Biochemist: The target is Replication factor A protein 3 from Sistotremastrum: MAQIEDVRINGKMMGEYVGKIARMVGKVNRVVDRSAVFTTSDGMTISVTLLPDAKITDTIVEFVGQVVNDTTLKMLAVYNMGDDEDLLSVVDQTVELIHKPQFSNMFY

The starting minibinder is: RKLLEAFRKDPNKKEEFRKVFDEEVDKIRKKAKKEGLDSDDLDELIKNLKKLLEIMDKENDKEEMKGILEFIDDIMDRLLQ

Modelled complex:
């Protein structure tokens, strides 16, 4: 089973990946308790359950986590990616491209 | 892998990252042409990777640069497999 373990997805894809590990780039809108309100690269709002020691220093991050349902990701790791929101649209276009049939065996 | 190697050697040499990127793109395009996998979708994917590199080039924080470079580098590595 261990061929492709963490797939890069956007918000609309989450329902297809419930129970799997995914990588999602997006914008952290706010952190309340141990949850982040997160806008995905395709503009959907989800909840990310954070680890106690999560270090979120930027507006734009990539979360690695388990997809709990179509609106919730459980964090395993986070990578800070700056504050430039223009990044989101470029990332989303990239995510859409790598899910096309030509690339499916390379990325997921 | 090559982008992250260049970053580890000197996080401040942004011109080196562009040079390495262009070299890896050349490899990707040669591999795709040889395998009959040249396509408009590949062209668009490479265009987006260039945009990500341009966004990274504006960053001064090493952790943010690394985050963007890891994203780019992972995609390029998979295209070269």
């Amino acid at each position: 089973m261990a061929q492709i373990e963490d797939v890069r997805i956007n918000g609309k894809m989450m329902g297809e990946y419930v129970g799997k590990i995914a990588r999602m780039v997006g914008k952290v809108n706010r952190v309340v308790d141990r949850s982040a309100v997160f806008t995905t690269s395709d503009g959907m709002t989800i909840s990310v359950t954070l680890l106690p020691d999560a270090k979120i220093t930027d507006t734009i991050v990539e979360f690695v986590g388990q997809v709990v349902n179509d609106t919730t990701l459980k964090m395993l790791a986070v990578y800070n990616m700056g504050d430039d929101e223009d990044l989101l649209s470029v990332v989303d276009q990239t995510v859409e491209l790598i899910h096309k049939p030509q690339f499916s065996n390379m990325f997921y | 892998r090559k982008l992250l190697e260049a970053f580890r050697k000197d996080p401040n040499k942004k011109e080196e990252f562009r040079k390495v990127f262009d070299e890896e793109v050349d490899k990707i395009r040669k591999k795709a042409k040889k395998e009959g996998l040249d396509s408009d979708d590949l062209d668009e994917l490479i265009k987006n990777l260039k945009k990500l590199l341009e966004i990274m080039d504006k960053e001064n924080d090493k952790e943010e640069m690394k985050g963007i470079l890891e994203f780019i580098d992972d995609i390029m590595d998979r295209l070269l497999q």

Structural biologist: However plausible they look, the structures and binding effects here are computed, never measured.

Biochemist: Does I75W in the binder strengthen or weaken the complex?

Structural biologist: Weakens it greatly, by prediction. Ile75, on binder helix 4, rests against target Phe107. Tryptophan meets target Arg8, Thr94 and Ile98 instead, while binder Leu45 and Asn48 lose contacts, suggesting the ring is too bulky.

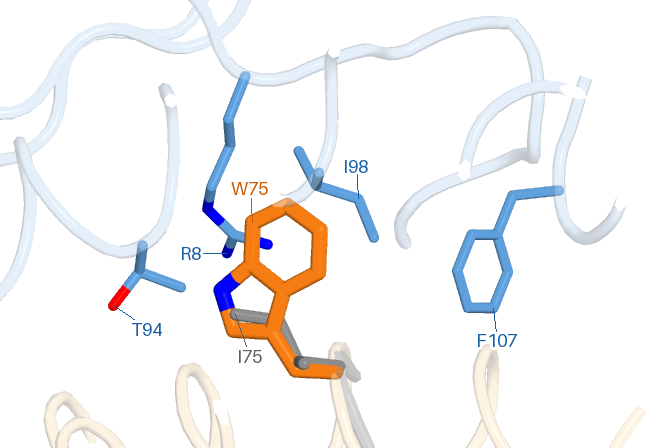
I75W, old side chain gray and new orange, with target Arg8, Thr94, Ile98 and Phe107 in blue. Throughout, dashed lines are the polar contacts of just the one model drawn; some don't hold up in repeat predictions, and the text doesn't count them.

Biochemist: Is binding worse or better with L45E?

Structural biologist: Worse, in the model. Leu45, on binder helix 3, lies against target Leu97, Ile98 and Phe103. Glutamate keeps Leu97 and reaches Thr94 but loses the other two. That greasy patch probably cannot repay stripping water from a charge.

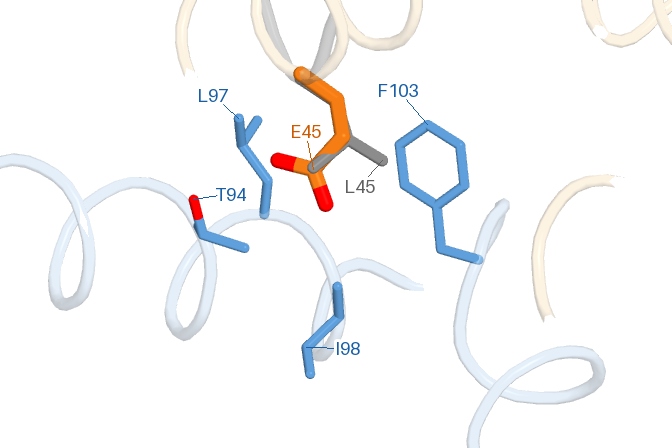
L45E with target Thr94, Leu97, Ile98 and Phe103.

Biochemist: Say we engineered in I55V, I68R and I75L. Gain, loss or no real change?

Structural biologist: No real change is predicted. Val55 loses target Leu87 and only grazes Asp84. Arg68 trades packing against target Met81 for a hydrogen bond to its backbone, and Leu75 keeps target Phe107. Individual effects could be cancelling.

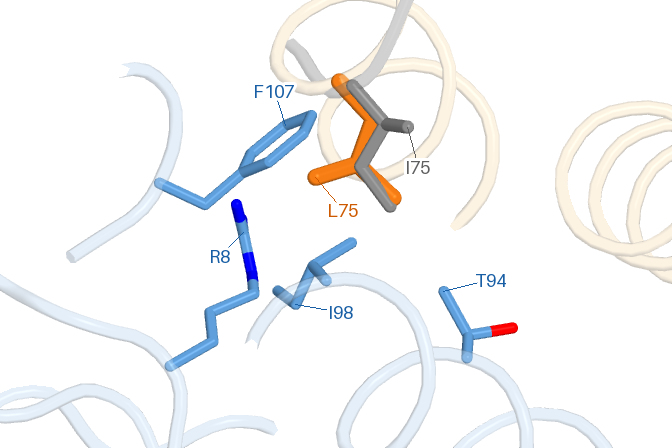
I75L with target Arg8, Thr94, Ile98 and Phe107.

Biochemist: Is E70K likely to reinforce the interaction?

Structural biologist: No, it is likely left as is. Binder Glu70 only brushes target Tyr79. Lysine brings a like charge near target Arg23, apparently at little cost in so peripheral a spot.

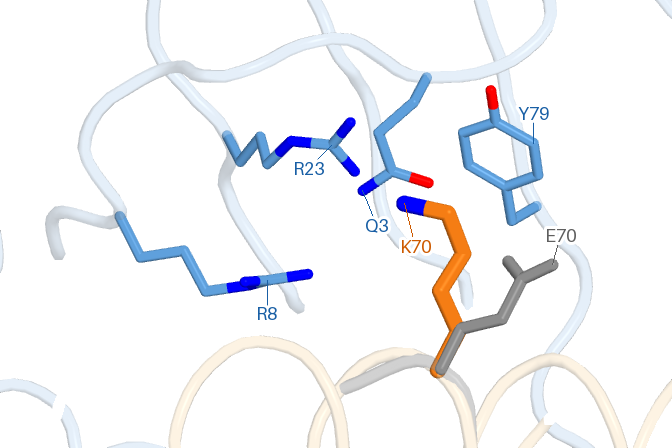
E70K with target Gln3, Arg8, Arg23 and Tyr79.

Biochemist: Do D41Q, F71D and I75H together strengthen or weaken the complex?

Structural biologist: They are predicted to weaken it severely, leaving no reliable placement of the binder. Originally, Asp41 forms a salt bridge with target Lys100, Phe71 lies against target Arg8, Val25, Val91 and Thr94, and Ile75 meets target Phe107. Polar replacements for two hydrophobic residues are a plausible cause, but no single swap can be blamed.

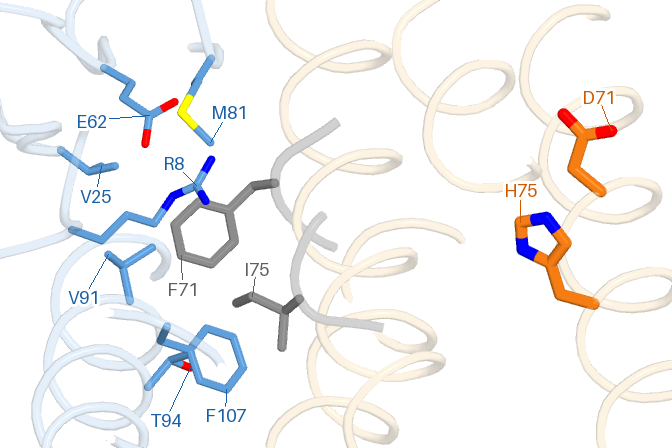
F71D and I75H laid onto the earlier design's pose, with target Arg8, Val25, Val91, Thr94 and Phe107.

Biochemist: Is binding worse or better with L42Q?

Structural biologist: Neither, as modelled. Binder Leu42 leans on target Phe103, which glutamine scarcely reaches, so that contact seems dispensable.

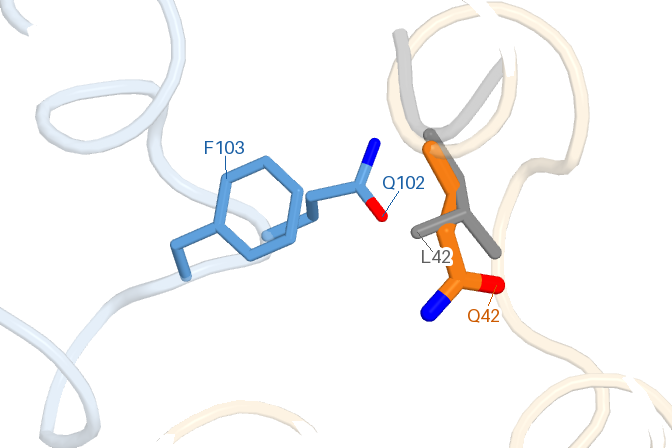
L42Q with target Gln102 and Phe103.

Biochemist: Say we made L37S. Gain or loss?

Structural biologist: No real change is expected. This binder loop residue hydrogen-bonds to target Gln102 through its backbone, which serine does just as well.

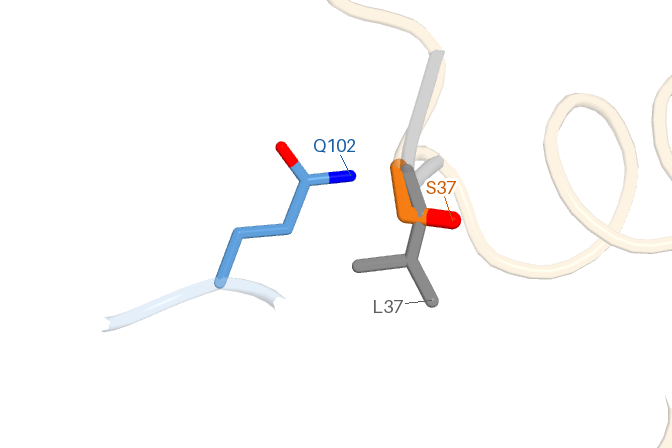
L37S with target Gln102.

Biochemist: Would L45K reinforce the interaction?

Structural biologist: No, it is predicted to be badly undermined. Of leucine's three target partners, lysine keeps only Leu97, and the binder's loop loses its hydrogen bonds to target Gln102. Both charges fare poorly here, which points to a need for hydrophobicity.

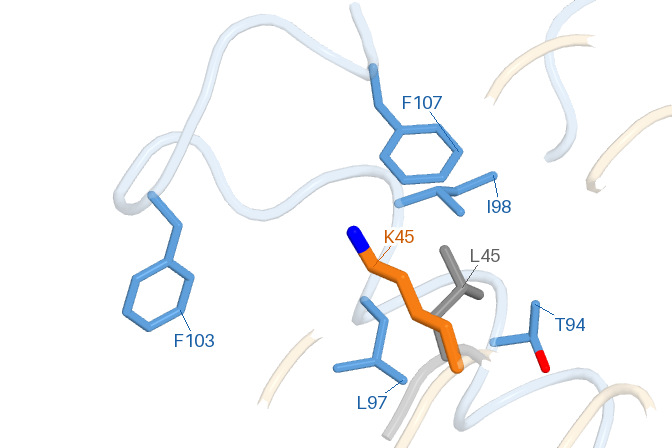
L45K with target Thr94, Leu97, Ile98, Phe103 and Phe107.

Biochemist: Does E64R strengthen or weaken the complex?

Structural biologist: Neither, by prediction. Glu64, on binder helix 4, sits near two like charges, target Asp58 and Asp83. Arginine forms salt bridges with both and still lies against target Met81 and Gly82. That looks favorable, so the contacts don't explain the flat result.

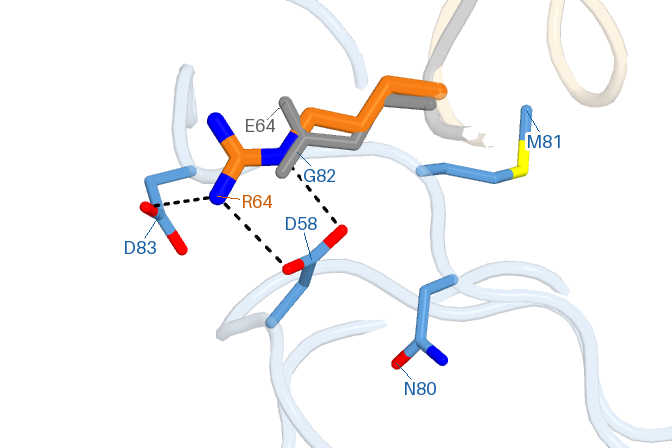
E64R with target Asp58, Met81, Gly82 and Asp83.

Biochemist: Is binding worse or better with E44L, L45D and R78M?

Structural biologist: The modelled binding is worse. Position 44 keeps target Leu97, but Asp45 loses target Ile98 and Phe103. Met78 meets Ile98, giving up arginine's hydrogen bonds to the backbone of target Met106 and Phe107. The earlier mutants make Asp45 a suspect, though this one doesn't isolate it.

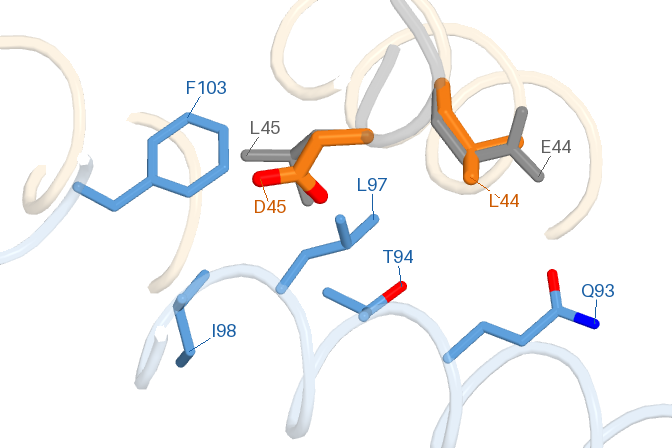
L45D and E44L with target Thr94, Leu97, Ile98 and Phe103.

Biochemist: Suppose we engineered in F71L, D74N and L79K. Gain or loss?

Structural biologist: A predicted loss. Leu71 retains only target Arg8, and Asn74 reduces a salt bridge with that arginine to a hydrogen bond. Binder Leu79 nestles against target Phe103 and Phe107, whereas lysine just skims Phe107. Any of these could contribute.

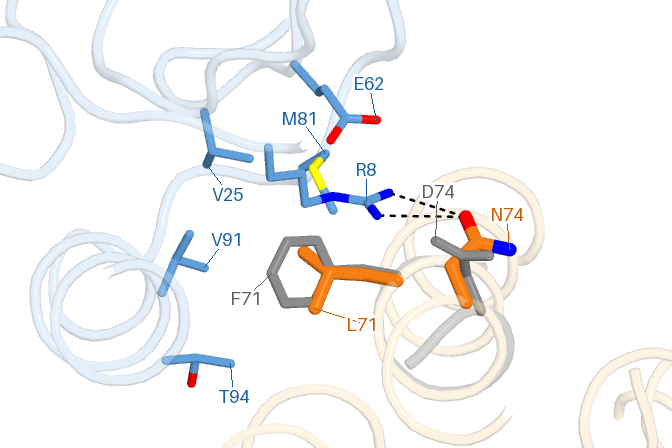
F71L and D74N with target Arg8, Val25, Val91 and Thr94.

Biochemist: Is the interaction likely to be reinforced by E63T?

Structural biologist: No, likely unchanged. Either side chain makes only glancing contact with target Asn80, so the starting design remains the incumbent.

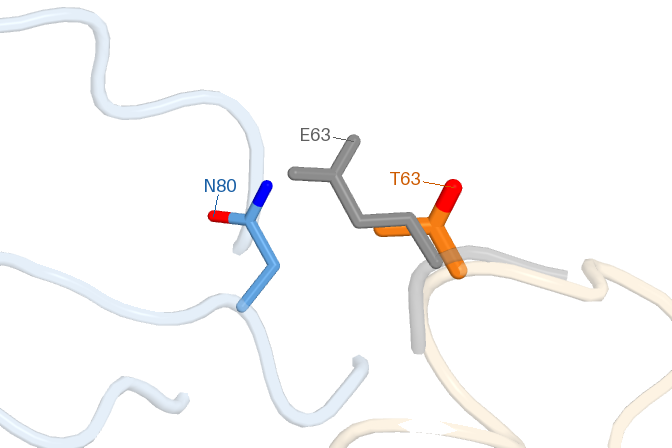
E63T with target Asn80.

Biochemist: Does E64S strengthen or weaken the complex?

Structural biologist: Strengthens it, in the prediction, and this mutant becomes the incumbent. Serine removes the like charge near target Asp58 and Asp83 and hydrogen-bonds to Asp58. Binder Ile68 also gains target Leu87, and binder Phe71 gains target Met81. Arginine removed the repulsion without benefit, so serine's small size may matter, perhaps letting the helix settle closer.

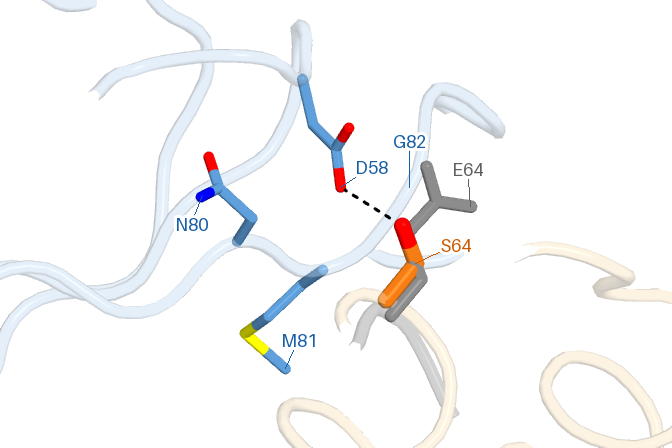
E64S with target Asp58, Asn80, Met81 and Gly82.

Biochemist: With Ser64 carried forward, is binding worse or better with N48L, I55F and G67N?

Structural biologist: Neither, as computed. Leu48 shifts from target Val90 to Gln93 and Thr94, while Phe55 adds Val90 to its partners. Asn67 reaches target Tyr79 and hydrogen-bonds to the backbone of target Asn80, which glycine hardly touched. Losses at binder Asp41 and Leu42 may offset these additions.

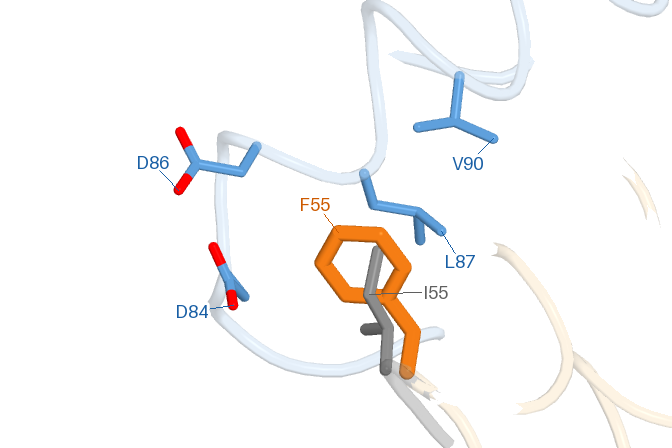
I55F with target Asp84, Asp86, Leu87 and Val90.

Biochemist: Say we introduced L42V, I55F and E59Q. Gain or loss?

Structural biologist: No real change is predicted. Val42 lets go of target Phe103, Phe55 meets target Asp84, Asp86 and Leu87 as isoleucine does, and position 59 still only brushes target Gly82. The larger ring brings no evident advantage.

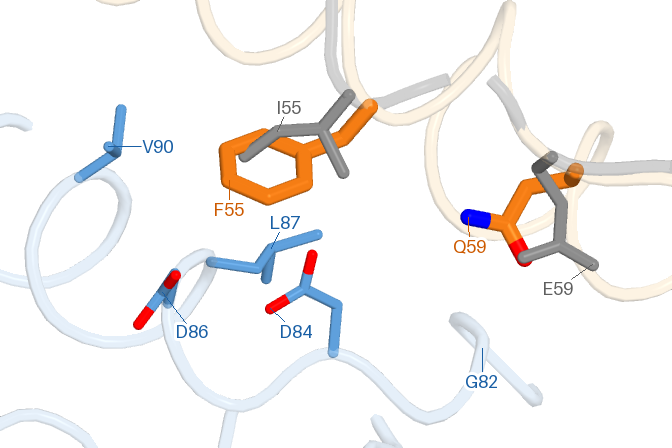
I55F and E59Q with target Gly82, Asp84, Asp86, Leu87 and Val90.

Biochemist: Would E54N, G67N and R78G reinforce the interaction?

Structural biologist: Yes, they likely reinforce it, and all three join Ser64 in the incumbent. Position 54 has no lasting target contact either way. Asn67 again engages target Tyr79 and the Asn80 backbone, while Gly78 gives up arginine's packing and hydrogen bond with target Phe107. Binder Glu63 gains a hydrogen bond to target Asn80, and Ser64 one to the backbone of target Gly82. That network may help, but Asn67 also appeared in a neutral mutant, so the credit stays with the set.

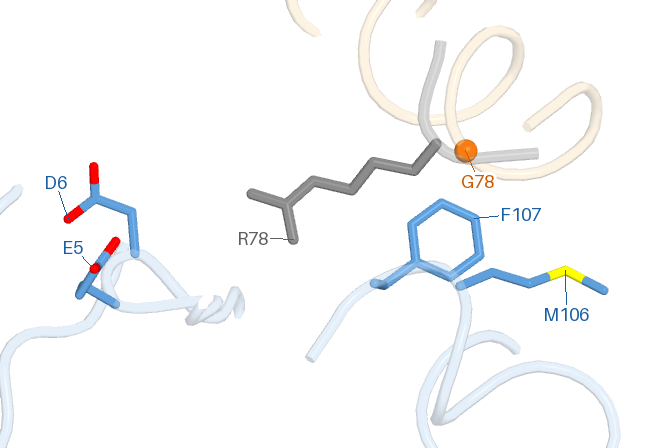
R78G with target Glu5, Asp6, Met106 and Phe107.

Biochemist: Does N48L on its own strengthen or weaken that complex?

Structural biologist: Neither, in the model. Leucine keeps asparagine's contact with target Val90 and adds Gln93, while binder Leu45 loses target Thr94. Extra hydrophobicity seems unrewarded here.

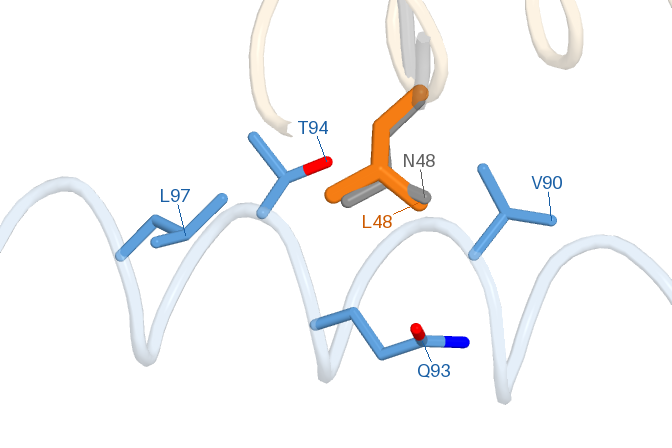
N48L with target Val90, Gln93, Thr94 and Leu97.

Biochemist: Is binding worse or better with I75V?

Structural biologist: Predicted binding is about the same. In the incumbent, Ile75 touches target Thr94, Ile98 and Phe107. Valine keeps only Phe107, the contact that leucine also kept and tryptophan lost, so a modest aliphatic side chain may suffice.

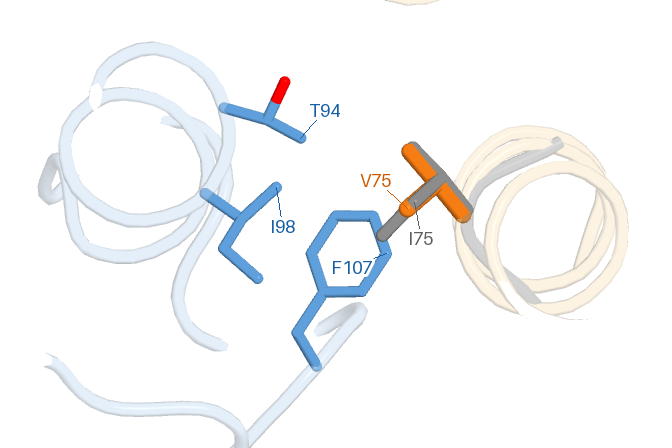
I75V with target Thr94, Ile98 and Phe107.

Biochemist: Which design is best overall?

Structural biologist: The one carrying E54N, E64S, G67N and R78G, predicted to bind far better than the start, with a confidently modelled interface: RKLLEAFRKDPNKKEEFRKVFDEEVDKIRKKAKKEGLDSDDLDELIKNLKKLLNIMDKENDKESMKNILEFIDDIMDGLLQ

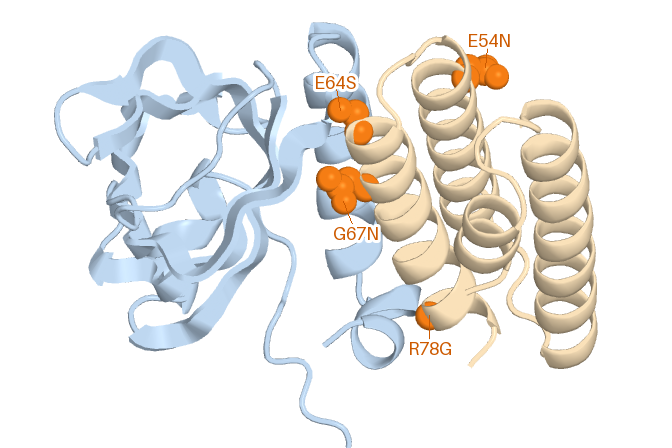
The final complex, target pale blue and binder pale orange, with side chains that differ from the start as orange spheres.

Biochemist: What does this target want from a binder?

Structural biologist: The predictions favor hydrophobic side chains against its helical face: leucine at binder position 45 for target Leu97, Ile98 and Phe103, and a modest aliphatic residue at 75 for target Phe107. They also favor keeping binder Phe71 and Leu79, along with the salt bridges from binder Asp41 to target Lys100 and binder Asp74 to target Arg8, though these were changed only in groups.

Beside target Asp58 and the Tyr79 to Gly82 strand, they favor small, neutral hydrogen-bonding residues: serine at binder position 64 and, less certainly, asparagine at 67. Binder positions 37, 42, 48, 63 and 70 tolerate the swaps tried. The models argue against a charge at 45, tryptophan at 75, and assuming that added salt bridges or contacts will tighten binding.